The target is a DUF4304 domain-containing protein from a Myxococcales bacterium.

Target sequence: MPAPQAQDHHPDQILDFLAKRGFDGLRARKRGTAVIVESGPHSEPLNHFRVRRDTVHLWRLDFADHRGRWESTLFRGQLDALLEIVVSQFPWTISNPERI

Starting minibinder: QKKLKSKAMKKFQAIFGKQGDKGLEALKKGGSEGFKELLKQLKKLAKKDLKEAKEILAYLKEVLKNEKNMSRELRYFLNWVIAFLKRIIKANQ

Folding the sequences together gives this model.
């Protein structure tokens, strides 16, 4: 079965999760099955991470490489669980250069 | 004659030398503030010694190119730091 599309409420859900944990100054946007978290000018965004739907209930986590391509991780799970992994295990990935 | 290596360069060499996972684990003990402090040091370095910042970037790219057995966590960290450092170097040229 094809992966479902990201829904309109997912970008704000992700940003709210991050903001509650002290990580602000980021943007999130839908793209197909994924939500991309980025920062910087819209003409030259810095990609931080993305989450993409795998099934109706499960997501996968990808990190950007230094060229802006997506490198998949082995993490698969509920959206909030993946976001907790980002905050707790990979906090450098949500650092905004303009806020440091 | 020879320039003393910055604290940032020494820290990255400790992370990506023979005991890279130990260096990253030590950085993680500082939590998100530990990572923020390292990034602040890089940002300050790019402003005050752009040549050294570029040398760190070249070092990190060489590590990424040559290390075939790097753990996934170190690879994610290295990719992020390279992306971050590229941006702050560009902002100071």
């Amino acid at each position: 079965m094809p992966a479902p599309q990201a829904q309109d409420h997912h970008p704000d859900q992700i940003l709210d999760f991050l903001a509650k944990r002290g990580f602000d100054g980021l943007r999130a946007r839908k793209r197909g099955t994924a939500v991309i978290v980025e920062s910087g000018p819209h003409s030259e965004p810095l990609n931080h991470f993305r989450v993409r739907r795998d099934t109706v209930h499960l997501w996968r986590l990808d990190f950007a490489d230094h060229r802006g391509r997506w490198e998949s991780t082995l993490f698969r799970g509920q959206l909030d669980a993946l976001l907790e992994i980002v905050v707790s295990q990979f906090p450098w990935t949500i650092s905004n250069p303009e806020r440091i | 004659q020879k320039k003393l290596k910055s604290k940032a360069m020494k820290k990255f060499q400790a992370i990506f030398g023979k005991q890279g996972d130990k260096g990253l684990e030590a950085l993680k003990k500082g939590g998100s503030e530990g990572f923020k402090e390292l990034l602040k040091q890089l940002k300050k370095l790019a402003k005050k010694d752009l040549k050294e910042a570029k040398e760190i970037l070249a070092y990190l790219k060489e590590v990424l190119k040559n290390e075939k057995n790097m753990s996934r966590e170190l690879r994610y960290f290295l990719n992020w730091v390279i992306a971050f450092l590229k941006r702050i170097i560009k902002a100071n040229q």

Every structure and effect described here is computed rather than measured.

## Step 1

Q: Do Tyr76Phe, Trp80His and Ala83Arg make this a better binder?

A: No, a worse one, the prediction says. The binder's smaller His80 still touches target Trp92 but loses Leu46, His48 and Ser95. Phe76 trades target Phe90 for Trp92. Arg83 gains contacts, including a hydrogen bond to the target's Asn47 backbone, but these apparently cannot compensate.

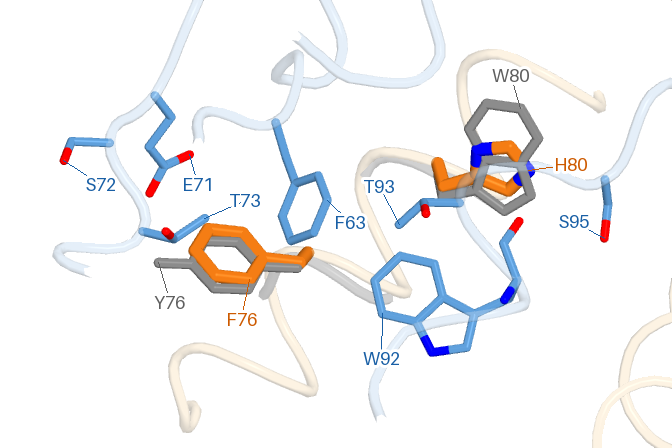
Tyr76Phe and Trp80His near target Phe63 and Trp92, with old side chains gray, new ones orange and target residues blue. Dashes in these pictures mark polar contacts in a single prediction; a bond that most other predictions lack is treated as absent in the text.

## Step 2

Q: Do Asn79Glu, Trp80Phe and Arg87Lys help or hurt predicted binding?

A: They hurt badly, and the binder shifts position. Glu79 loses the hydrogen bond to the target's His66 backbone. Phe80 and Lys87 both leave target Leu46 for the region around Pro97, suggesting that the original residues help hold the binder in place.

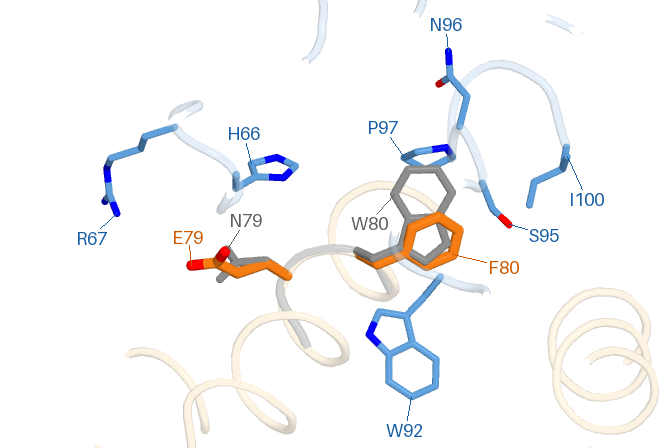
Trp80Phe and Asn79Glu near target His66, Trp92 and Pro97, with the old binder overlaid on the new pose.

## Step 3

Q: How would Tyr76Leu, Phe77Ile and Lys86Ala change the interaction with the target?

A: They are predicted to weaken it greatly. Leu76 and Ile77 keep most contacts, but lack rings to lay against the target's aromatic Phe63, Phe90 and Trp92. Ala86 forfeits both hydrogen bonds to target His66. Either loss could matter.

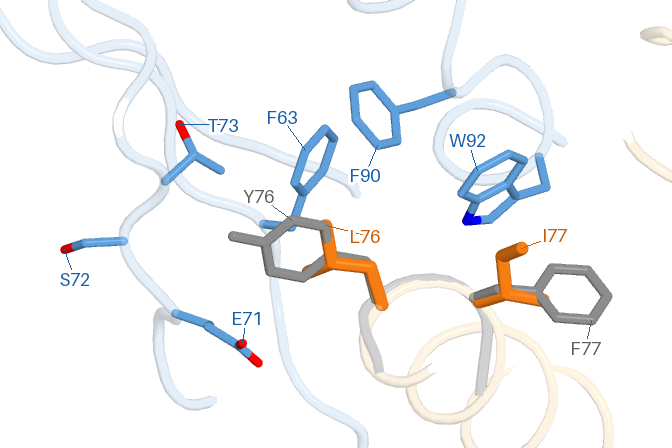
Tyr76Leu and Phe77Ile beside target Phe63, Phe90 and Trp92.

## Step 4

Q: Is the Arg75Tyr, Asn79Tyr, Lys90Arg variant predicted to bind more strongly?

A: No, it appears to bind more weakly. Uncharged Tyr75 loses the salt bridge to target Glu71, and Tyr79 loses the hydrogen bond to the target's His66 backbone. Arg90 preserves the bridge to target Glu44, so the tyrosines are likelier causes.

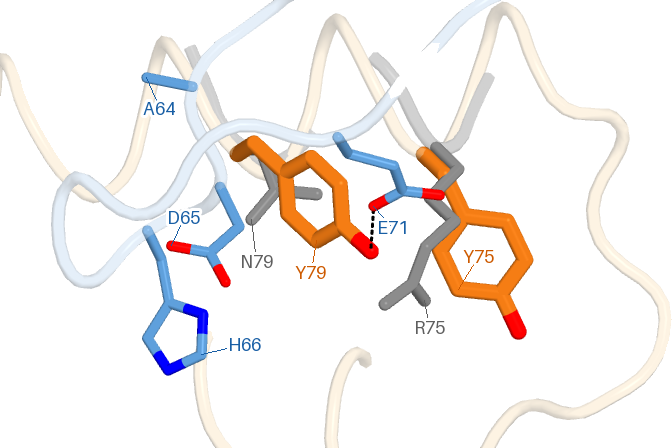
Asn79Tyr and Arg75Tyr near target Asp65, His66 and Glu71.

## Step 5

Q: Do Glu73Asp, Phe77Tyr and Lys90Glu improve the binder?

A: No, they are predicted to make it worse. Glu90 puts a negative charge beside target Glu44, turning a salt bridge into likely repulsion. The shorter Asp73 moves from target Trp92 to Phe90, while Tyr77 stays against Trp92.

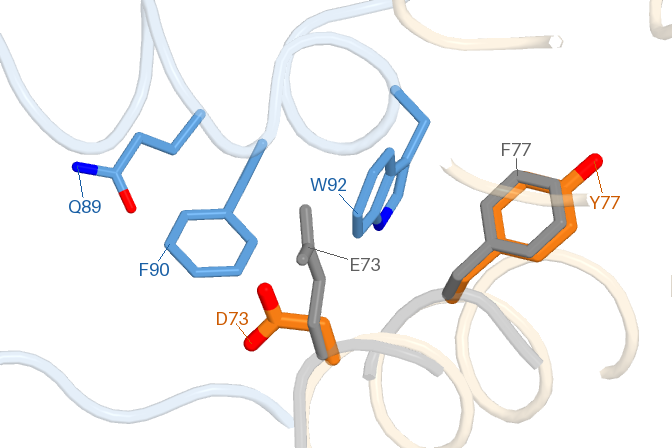
Glu73Asp and Phe77Tyr beside target Phe90 and Trp92.

## Step 6

Q: Do Phe35Asn, Lys86His and Arg87Pro help or hurt?

A: They hurt predicted binding. Asn35 still meets target Trp92, but His86 loses its hydrogen bonds to target His66. Pro87 cannot replace arginine's bonds to the backbone of target Glu44 and Pro45, and may also distort the binder's helix.

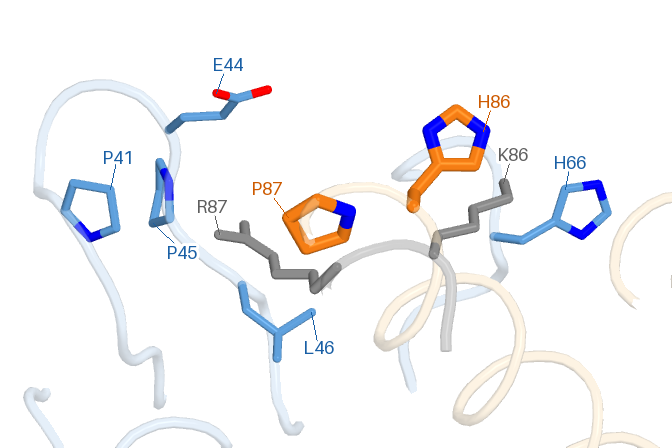
Arg87Pro and Lys86His near target Glu44, Pro45 and His66.

## Step 7

Q: What would Lys43Thr, Phe77His and Arg87Leu do to the interaction?

A: They would weaken it sharply, according to the prediction. The binder cannot be placed reliably, so the new contacts are unknown. The substitutions remove two long side chains that bonded to the target's backbone and make the ring beside target Trp92 more polar.

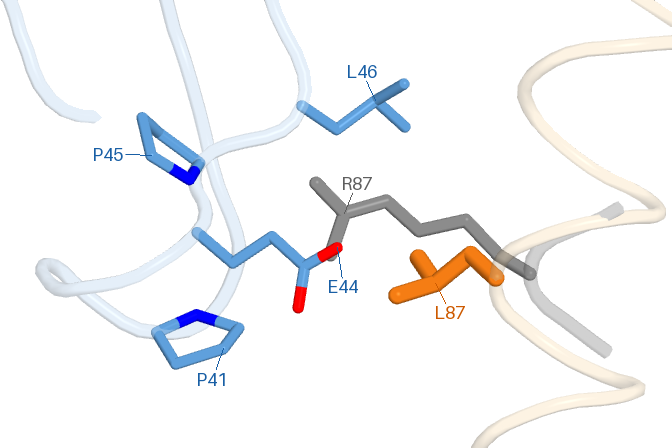
Arg87Leu, with target Glu44, Pro45 and Leu46.

## Step 8

Q: Is the Ser32Leu, Lys40Val, Phe84Tyr variant expected to bind more strongly?

A: No, it appears comparable. Val40 and Tyr84 retain their contacts with target Ile100 and Pro97, respectively. Leu32 reaches target Phe23, but binder Lys43 and Trp80 each lose a hydrogen bond, so gains and losses may cancel.

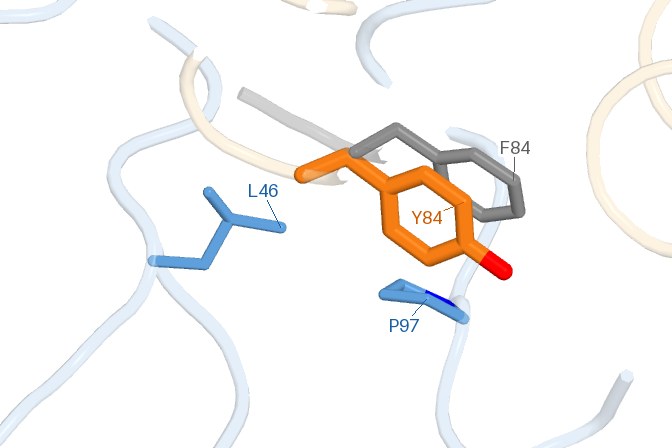
Phe84Tyr beside target Leu46 and Pro97.

## Step 9

Q: Do Lys43Arg, Glu73Tyr and Asn79Asp make a better binder?

A: No, it is predicted to be about the same. Arg43 and Asp79 keep hydrogen bonds to the backbone of target Pro97 and His66, respectively. Tyr73 adds contacts with target Gln89 and Phe90, perhaps offset by Asp79's negative charge near target Glu71.

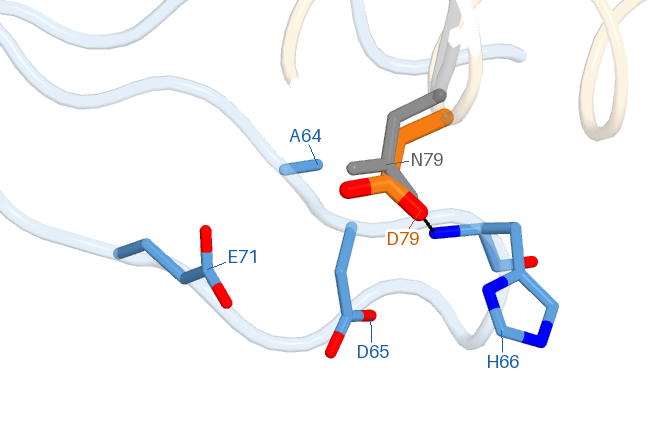
Asn79Asp near target Asp65, His66 and Glu71.

## Step 10

Q: Do Ser32Ala and Trp80Tyr help or hurt?

A: Neither, in the prediction. Ser32 had only grazed the target. Tyr80 loses target Leu46 and His48 but stays against Trp92, and its backbone hydrogen bond switches from Trp92 to Ser95. A large ring that can donate a hydrogen bond may be enough here.

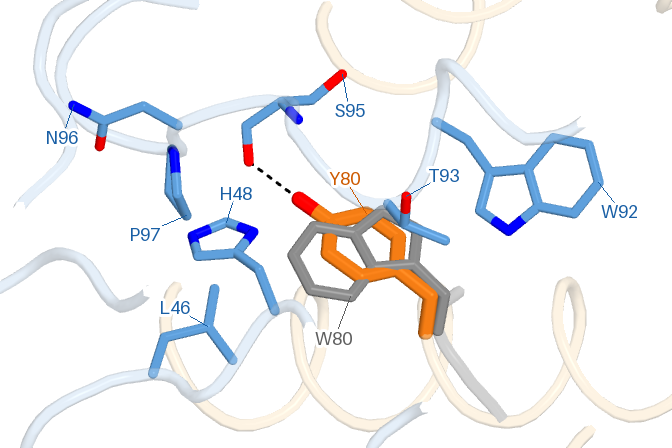
Trp80Tyr among target Leu46, His48, Trp92 and Ser95.

## Step 11

Q: How would Lys43Ala and Phe77Ile affect the interaction?

A: They are expected to weaken it. Ala43 cannot form lysine's hydrogen bonds to the backbone of target Pro97 and Ile100. Ile77 still touches target Trp92, though possibly less snugly than a flat ring does.

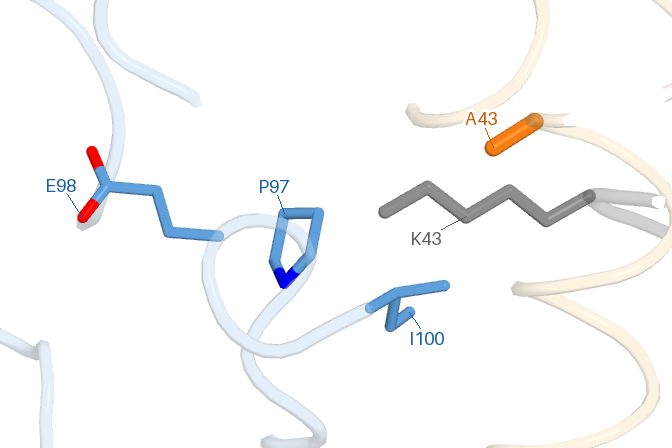
Lys43Ala near target Pro97 and Ile100.

## Step 12

Q: Is the Lys40Arg, Lys61Leu variant predicted to bind more strongly?

A: Yes, it appears to, and it becomes the running best. Arg40 lies against target Ile100 as lysine did, and Leu61 merely brushes target His66, where lysine had no lasting contact. These small differences do not explain the gain.

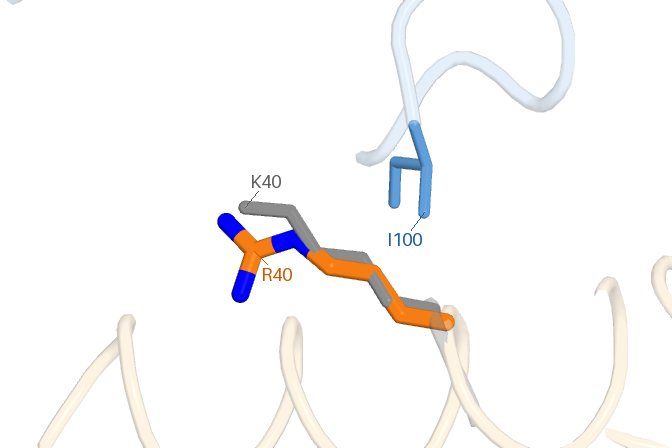
Lys40Arg beside target Ile100.

## Step 13

Q: Do Phe35Tyr, Lys43Phe and Tyr76Gln improve on the running best?

A: No, the predicted binder is worse. Tyr35 adds a contact with target Ser95, but Phe43 cannot hydrogen-bond to the backbone of target Pro97 and Ile100. Gln76 gains a hydrogen bond to target Trp92 while losing Ser72 and Thr73, and it offers Phe63 and Phe90 no aromatic partner.

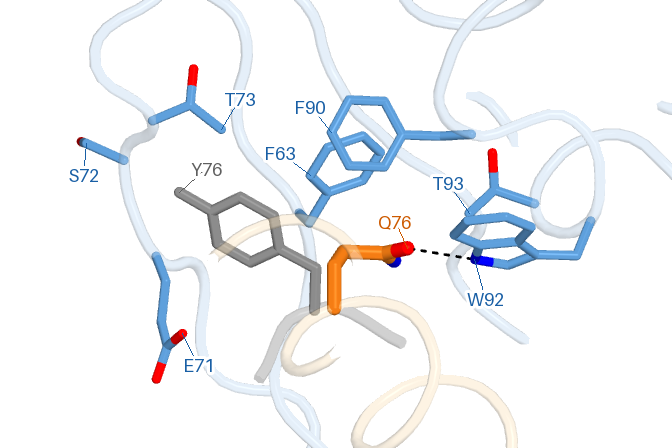
Tyr76Gln among target Phe63, Thr73, Phe90 and Trp92.

## Step 14

Q: Do Arg40Leu, Arg72Phe and Phe84Ile help or hurt?

A: They hurt predicted binding severely. Phe72 loses arginine's contact with target Leu74, while Leu40 and Ile84 keep their target partners, Ile100 and Pro97. Binder Leu64 also leaves target His66, and binder Tyr76 loses a hydrogen bond. The contacts hardly account for so large a drop.

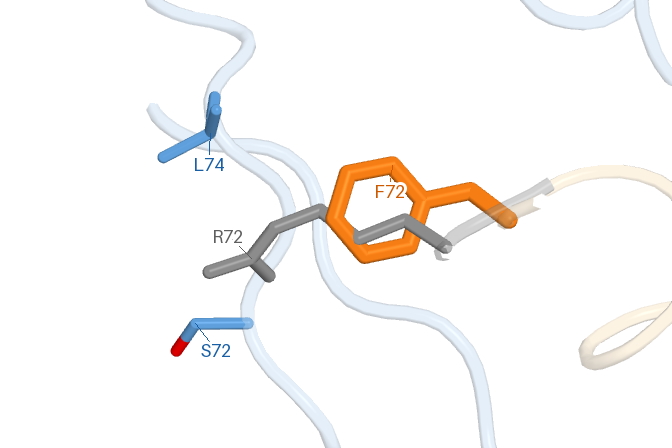
Arg72Phe near target Ser72 and Leu74.

## Step 15

Q: How would Glu67Asn, Arg72Lys and Phe84Val change the interaction?

A: They are predicted to strengthen it, and all three join the running best. Position 67 has no lasting target contact before or after, Lys72 only skims target Leu74, and the smaller Val84 still meets target Pro97. The gain may be indirect: binder Leu24 now reaches target Trp92, and binder Lys28 bonds to the target's Gln89 backbone. Similar contacts arose in the weaker variant of step 4, however, so they are not sufficient.

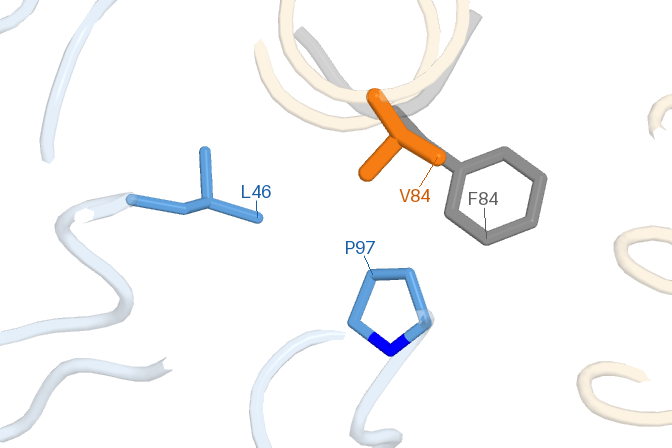
Phe84Val beside target Leu46 and Pro97.

## Step 16

Q: Is the Leu64Val, Ala83Gly variant expected to bind more strongly?

A: No, it appears weaker. Both substitutions shorten side chains that rested against target His66, and glycine may also loosen the helix. Binder Lys28 loses its packing against target Gln89, Pro91 and Trp92 as well.

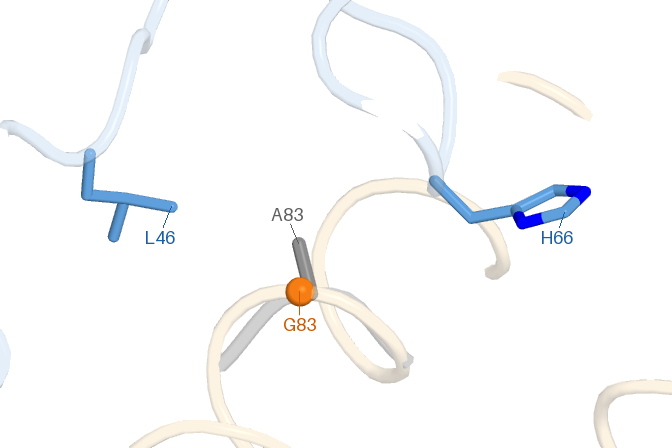
Ala83Gly near target Leu46 and His66.

## Step 17

Q: Do Asn79Gln, Lys86Arg and Lys90Arg make a better binder?

A: No, it is no different in the prediction. Gln79 and Arg86 keep their hydrogen bonds to target His66, and Arg90 keeps the salt bridge to target Glu44. These conservative substitutions add bonds to target Glu71 and the His66 backbone without evident benefit.

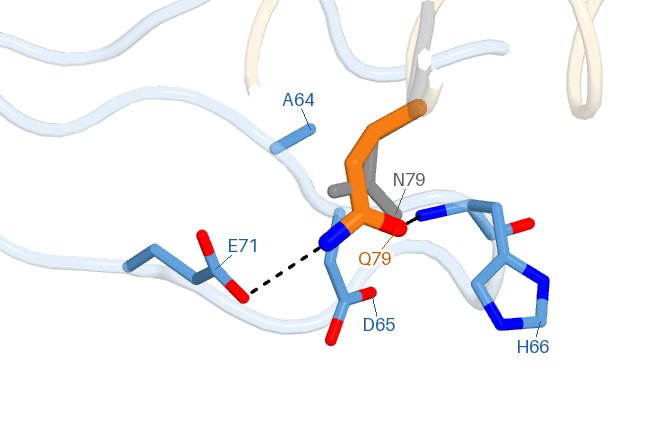
Asn79Gln near target Asp65, His66 and Glu71.

## What this target wants

The best design comes from step 15 and carries Lys40Arg, Lys61Leu, Glu67Asn, Arg72Lys and Phe84Val. It is predicted to bind far better than the starting design, with a confidently modelled interface.

Final sequence: QKKLKSKAMKKFQAIFGKQGDKGLEALKKGGSEGFKELLRQLKKLAKKDLKEAKEILAYLLEVLKNNKNMSKELRYFLNWVIAVLKRIIKANQ

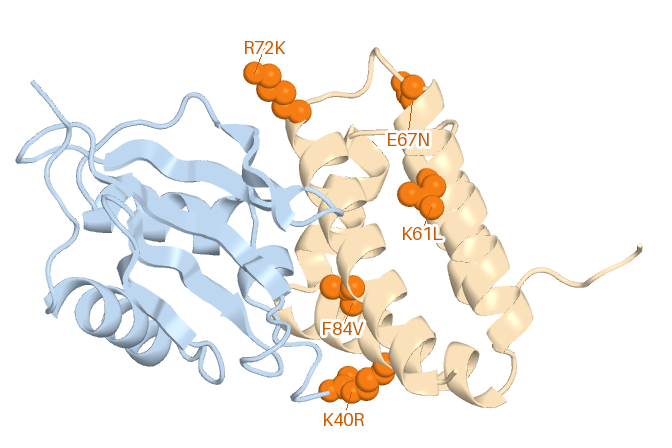
The final complex, with the target pale blue, the binder pale orange and changed side chains as orange spheres.

Because substitutions came in groups, preferences at single positions are inferences. The predictions favor an aromatic core on the binder: Tyr76 against target Phe63 and Phe90, with Phe35, Phe77 and Trp80 around target Trp92. Tyrosine is tolerated at 80. Binder Leu64, Ile82 and Ala83 pack around target His66, and valine suffices at 84 against target Pro97.

Around this core, they favor long, positive side chains. Binder Arg75 pairs with target Glu71, and lysine or arginine at 90 with target Glu44. Lysine or arginine at 43 and 86 bonds to target Pro97 and His66, respectively, while Arg87 holds the backbone of target Glu44 and Pro45. Position 79 suits asparagine, aspartate or glutamine, which all keep the bond to the target's His66 backbone.

The predictions argue against removing the rings at 76 and 77, shrinking 80 to histidine or phenylalanine, trimming the side chains around target His66, giving up the positive side chains above, or placing a negative charge beside target Glu44.